The target is a helix-turn-helix domain protein from Brucella thiophenivorans, possibly just one domain of it, and the starting binder is a nanobody. The structures and binding effects described here may be plausible, but all are computed and none measured.

Target: MLILLTSCINGSKQSFGKNLAINPKMRHRILAYIDDNLTDPQLKPRSIQQHFNVSRSHLYRSFEPDGGVAKVIRDKRLRLAYRLLIETQGKQPSLKEITYHCGFPDASQFTKTFKKHYGITPKNARETRG

Starting nanobody, numbered sequentially rather than by an antibody scheme: QVQLVESGGGLVQAGGSLRLSCAASRRSSVIKAMAWFRQAPGKEREFVAKIALSSGSATYGDSVKGRFTISRDNAEYLVYLQMDSLKPEDTAVYYCAADLAAGPRTEPKYFFYWGQGTQVTVSS

Folding the sequences together gives this model.
Amino acid sequence: MLILLTSCINGSKQSFGKNLAINPKMRHRILAYIDDNLTDPQLKPRSIQQHFNVSRSHLYRSFEPDGGVAKVIRDKRLRLAYRLLIETQGKQPSLKEITYHCGFPDASQFTKTFKKHYGITPKNARETRG
Amino acid sequence: QVQLVESGGGLVQAGGSLRLSCAASRRSSVIKAMAWFRQAPGKEREFVAKIALSSGSATYGDSVKGRFTISRDNAEYLVYLQMDSLKPEDTAVYYCAADLAAGPRTEPKYFFYWGQGTQVTVSS
Repeated sequence: MLILLTSCINGSKQSFGKNLAINPKMRHRILAYIDDNLTDPQLKPRSIQQHFNVSRSHLYRSFEPDGGVAKVIRDKRLRLAYRLLIETQGKQPSLKEITYHCGFPDASQFTKTFKKHYGITPKNARETRG
Repeated sequence: QVQLVESGGGLVQAGGSLRLSCAASRRSSVIKAMAWFRQAPGKEREFVAKIALSSGSATYGDSVKGRFTISRDNAEYLVYLQMDSLKPEDTAVYYCAADLAAGPRTEPKYFFYWGQGTQVTVSS
């Protein structure tokens, strides 16, 4: 995979040869689909492959600079969760509600992933903002 | 939190029209779509219409296509349901709901915020 990154670095962003791994129009469509379905727990790299009829290798290369499409989904879900945690007026959603409605498989995975990304737990993020 | 408040319900004769409004309490960066559901006594909650707030793209339940129109006013944080050619079977409590993603998914479990509902009664 470093060879592909080197090729991208050495070439222009539009003249990566006839590289079918990155199609700007297809990448935009995949990102829009991710945003439209972000909170669906069924949204996974495989479901994207099936929806767009693209190979695993094609999808991997298309999002390699981002660290993979799974990371893109996870980071977007974490950002959504963070916004829900810091929105303050009225009744606050439970961590269980945030976990479920952001598409995470369970609260333990949510907490671990959130802390790895932000450096603090969801509970602490909520408490320090207020 | 975001609070959703429905208004505009009431009693109307068959063939008539009614316009429902749903107000979101304040601007929220997390709400991407708004929808209407309805529930008649003894029945499951039924999808009516959904609108993606950014694009204005709308999806309708089969039973209301061609008769109901969902629209939004982003400047006023309002979503409307214009209900025309009303029938007695449209009688229900109508609920406003918010989705944190803009896709065309319509099952109630995908909606994070819910209003308390407004009654619509269509008499023959």

The nanobody's CDR3 supplies much of the contact. Its L100 rests on target L80 and L84, F112 nestles against L84, P93 and H101, and G103 and R105 hydrogen-bond to D36 and T39. In CDR1, V30 lies against target L80 and R83, while K32 sits near the like-charged R83. Framework Q1 makes a backbone hydrogen bond with target Q89. Substitutions always refer to the nanobody, and each round is compared with the working design, the best so far.

## Round 1

In CDR3, G103 bonds backbone to backbone with target D36, and Y113 grazes target L84 and E87. What does G103A/Y113N do?

The modelled interaction gets much weaker, and no reliable pose emerges. Lost glycine flexibility or the missing aromatic ring could be responsible.

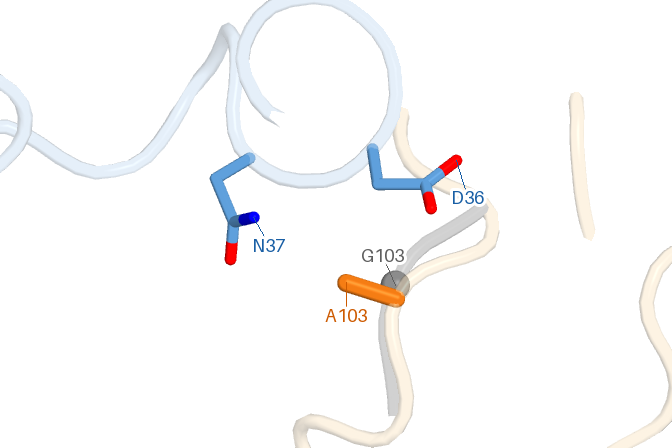
G103A laid onto the earlier pose near D36 and N37, with the old side chain gray, the new one orange and target residues blue. Throughout, dashed lines are the polar contacts of just the one model drawn; a bond that most other predictions lack is treated as absent in the text.

## Round 2

CDR3's F111 brushes target H101, while F112 rests on L84, P93 and H101. How does F111Y/F112N fare?

The modelled interaction weakens sharply, leaving the binder's placement uncertain. Small, polar asparagine probably cannot replace a ring on this largely nonpolar patch, though the substitutions are not separated here.

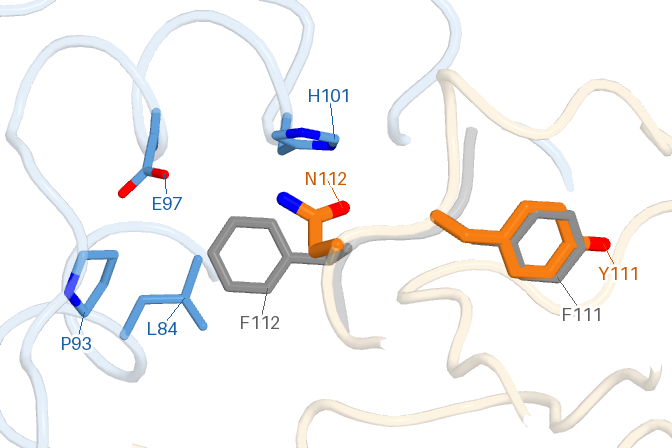
F111Y/F112N laid onto the earlier pose near target L84, P93, E97 and H101.

## Round 3

What if F112Y alone changes the ring lying against target L84, P93 and H101?

The modelled interaction gets stronger, and F112Y enters the working design. Tyrosine keeps the same partners. Binder L100 trades L80 and L84 for T39, and G103 loses its bond to D36. The hydroxyl may suit the patch's polar rim, but the contacts offer no clear explanation.

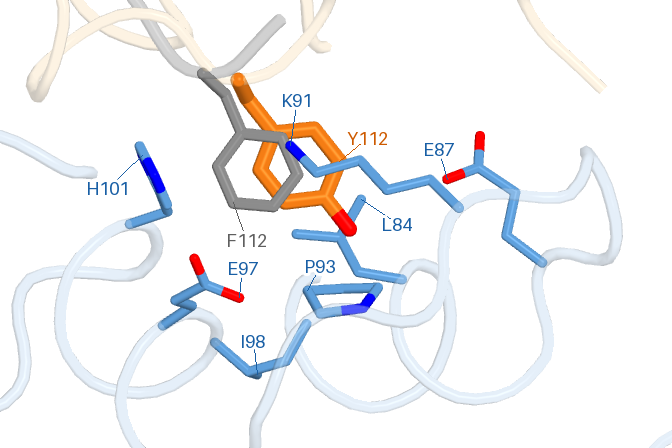
F112Y among target L84, P93, H101 and their neighbours.

## Round 4

Y112 now occupies that same patch. What follows from Y112W?

A weaker modelled interaction, so tyrosine stays. Tryptophan additionally reaches target I98, and binder K109 gains a backbone hydrogen bond to H101. Added contact need not help: the larger ring may fit less comfortably.

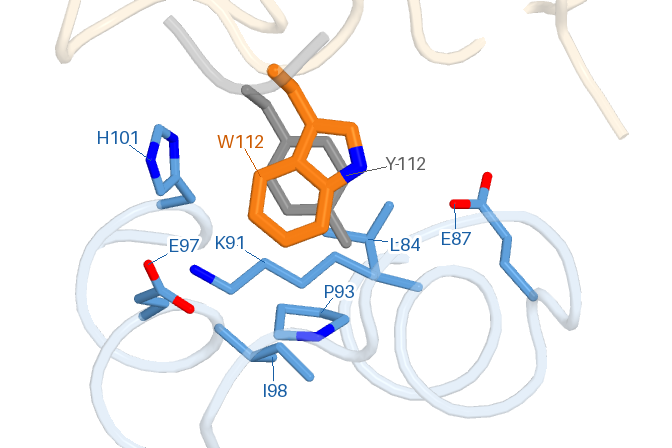
Y112W beside target L84, P93, I98 and H101.

## Round 5

S29 in CDR1 skims target R83, and A101 in CDR3 has a backbone hydrogen bond to target T39. What comes of S29D/A101N?

The modelled interaction strengthens, and both are carried forward. D29 forms a salt bridge with R83, N101 bonds to the backbone of target N37, and binder L100 returns from T39 to L80. Either new polar contact could account for the gain.

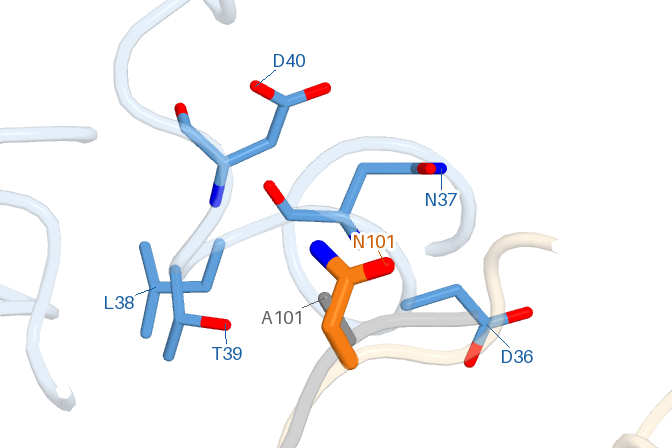
A101N near target D36 through D40.

## Round 6

Binder Y113 now leans on target E87 and hydrogen-bonds to it. How does Y113K compare?

The modelled interaction becomes far weaker, with no dependable pose. Although lysine complements glutamate's charge, it probably cannot replace the ring's packing or its support of CDR3.

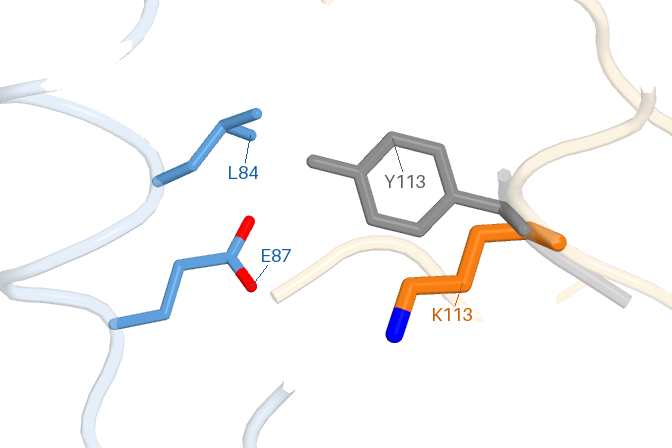
Y113K near target L84 and E87.

## Round 7

Binder D29 holds a salt bridge with target R83. What happens with D29Y?

The modelled interaction gets weaker. Tyrosine lies against R83 and hydrogen-bonds to it, but this neutral contact seems a poor exchange for paired charges.

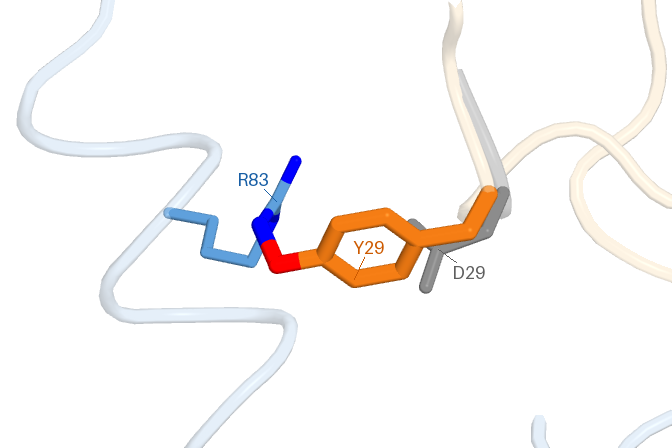
D29Y beside target R83.

## Round 8

CDR2's S54 only grazes target D36, while D29 still pairs with R83. What does D29Y/S54T bring?

Again the modelled interaction weakens. Y29 hardly reaches R83, and T54 remains marginal at D36. The missing salt bridge is the likely cause, as in the previous round.

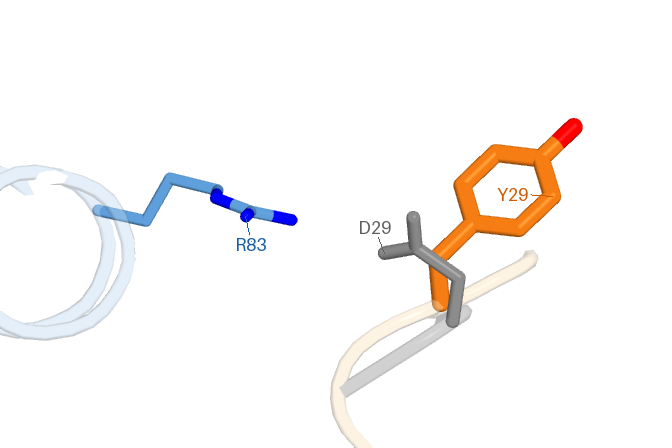
D29Y, from D29Y/S54T, near target R83.

## Round 9

In CDR3, Y110 rests on target Y100, and F111 brushes target H101. What is the effect of Y110R/F111Q?

The modelled interaction is much weaker, and no trustworthy pose is found. Removing adjacent aromatic rings may unsettle the loop, but neither substitution can be blamed individually.

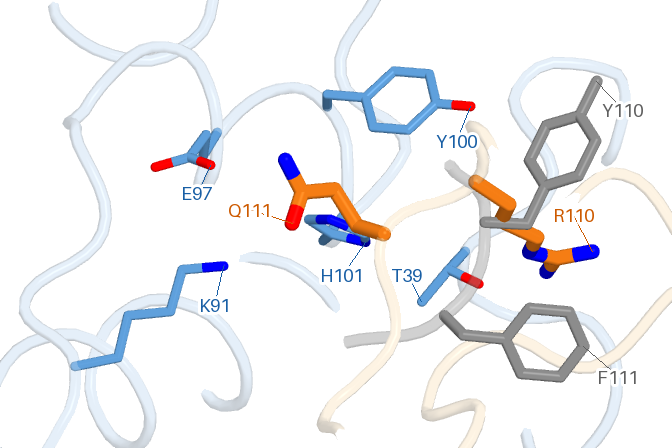
Y110R/F111Q laid onto the earlier pose near target Y100 and H101.

## Round 10

CDR1's K32 lightly touches target D35 and D36, and Y110 lies against target Y100. How does K32E/Y110W turn out?

Much weaker in the model, the interaction no longer has a settled pose. Glutamate could be repelled by the aspartates, or tryptophan could crowd its site.

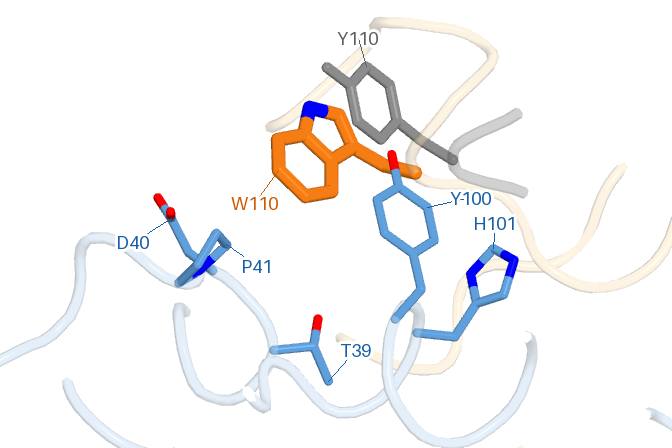
Y110W near target Y100 and H101.

## Round 11

A102 in CDR3 sits against target D36, their backbones hydrogen-bonded. What does A102I change?

The modelled interaction weakens greatly. Isoleucine keeps both the bond and the packing, so the contacts do not explain it. A bulky, branched side chain may strain this turn.

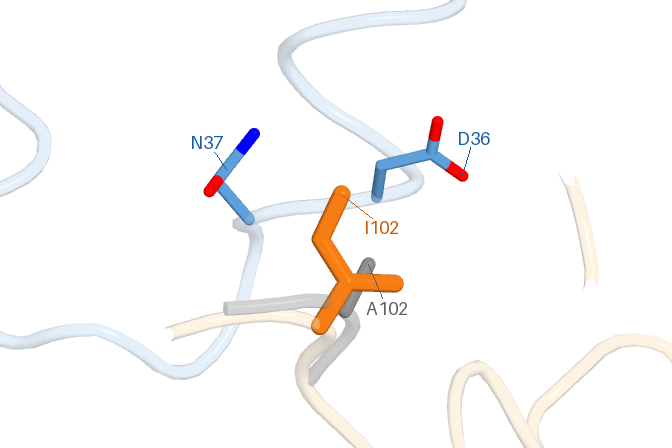
A102I beside target D36 and N37.

## Round 12

Binder S54 skims target D36, and Y113 packs and bonds with target E87. What results from S54D/Y113G?

A far weaker modelled interaction, without a credible pose. D54 would bring negative charge toward D36, while glycine removes the tyrosine side chain. Either could hurt, though every variant lacking Y113 has fared badly.

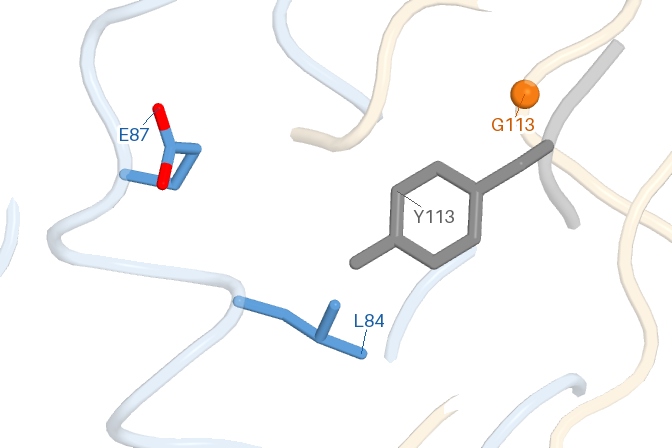
Y113G near target L84 and E87.

## Round 13

Binder N101 hydrogen-bonds to the backbone of target N37. Where does N101G lead?

The modelled interaction gets much weaker. The pose shifts, leaving G101 just grazing target T39 and L80. Binder S55, D99 and A102 find new hydrogen bonds, but D29 loses its salt bridge, and V30 and L100 leave L80. A side chain at 101 probably helps hold the loop in register.

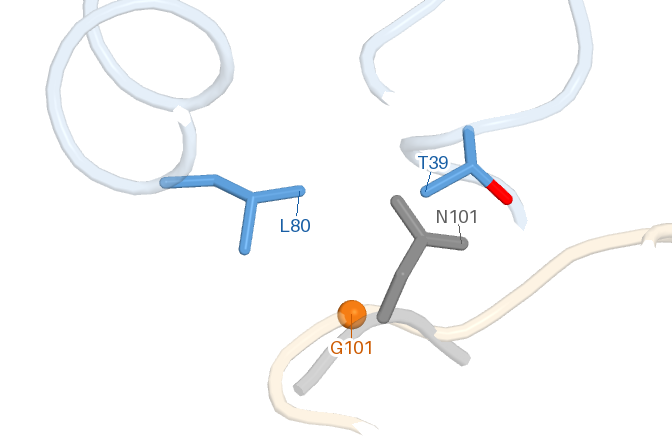
N101G near target T39 and L80, with the old binder laid onto the new pose.

## Round 14

Binder S54 is at the edge of target D36, and Y110 rests on target Y100. What does S54R/Y110R do?

The modelled interaction grows stronger, and both join the working design. R54 lies against target A32 and D36, forming a salt bridge with D36. R110 hydrogen-bonds to Y100, while binder R105 loses its bond to T39. Charge pairing plausibly helps, though neither substitution is isolated. Arginine is evidently tolerated at 110 here, casting suspicion on F111Q in round 9.

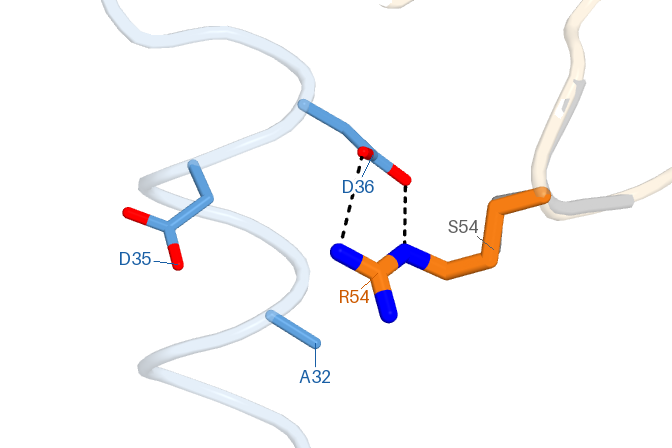
S54R beside target A32, D35 and D36.

## Round 15

Binder F111 makes only glancing contact with target H101. What about F111Y alone?

The modelled interaction is essentially unchanged, so F111 stays. Tyrosine touches H101 just as lightly. This tolerance points to F112N as the likelier problem in round 2.

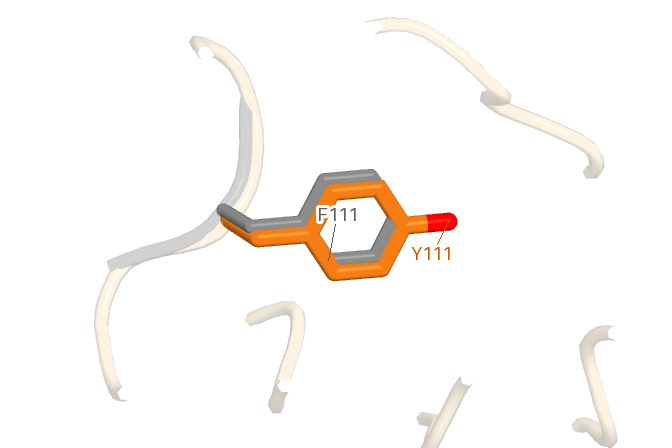
F111Y, with no target residue close enough to draw.

## Round 16

CDR3's P104 has no consistent target contact, and F111 brushes target H101. How does P104F/F111Y compare?

The modelled interaction holds about level, and neither is kept. F104 finds no lasting partner and Y111 remains peripheral, which probably explains the indifference.

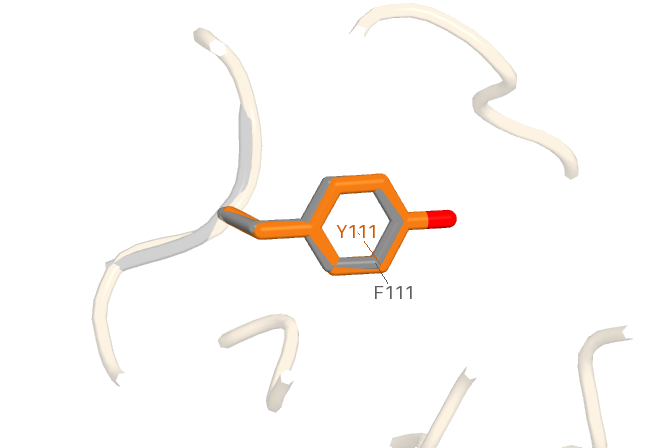
F111Y, from P104F/F111Y, with no target residue near enough to show.

## What this target wants

The best design comes from round 14 and carries S29D/S54R/A101N/Y110R/F112Y. Its predicted interaction is much stronger than the starting design's, and its interface is modelled with confidence.

Final nanobody: QVQLVESGGGLVQAGGSLRLSCAASRRSDVIKAMAWFRQAPGKEREFVAKIALRSGSATYGDSVKGRFTISRDNAEYLVYLQMDSLKPEDTAVYYCAADLNAGPRTEPKRFYYWGQGTQVTVSS

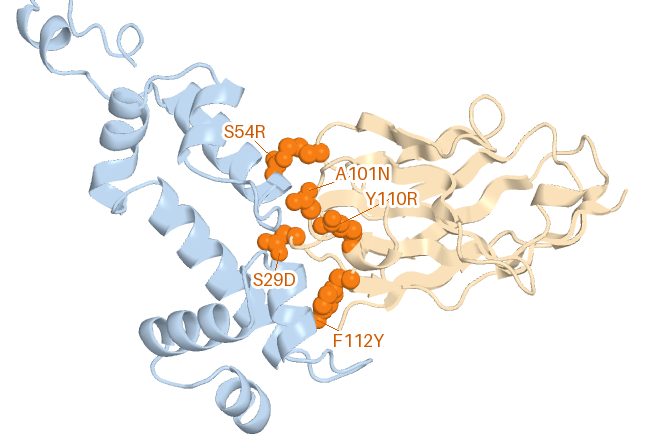
The final complex, with the target pale blue, the binder pale orange and side chains that differ from the start as orange spheres.

The predictions favor an aromatic ring at binder 112 against target L84, P93 and H101, with tyrosine ahead of phenylalanine and tryptophan, and another tyrosine at 113 against target E87. They favor matched charges on either side: binder D29 facing target R83, and binder R54, with K32 nearby, facing the acidic helix surface at D35 and D36.

In the preferred model, binder V30 and L100 cover target L80, N101 now hydrogen-bonds to target T39, and a small A102 fits against target D36. Binder K109 and R110 meet target Y100, while Q1 rests on the target's E87 to Q89 loop.

The predictions argue against replacing Y113, losing the charge at 29, putting glycine at 101 or adding bulk at 102. Acidic residues at binder 32 or 54 and asparagine at 112 also look unfavorable, though each was tried only alongside another substitution. The aromatic substitutions tried at 104 and 111 offer no predicted gain.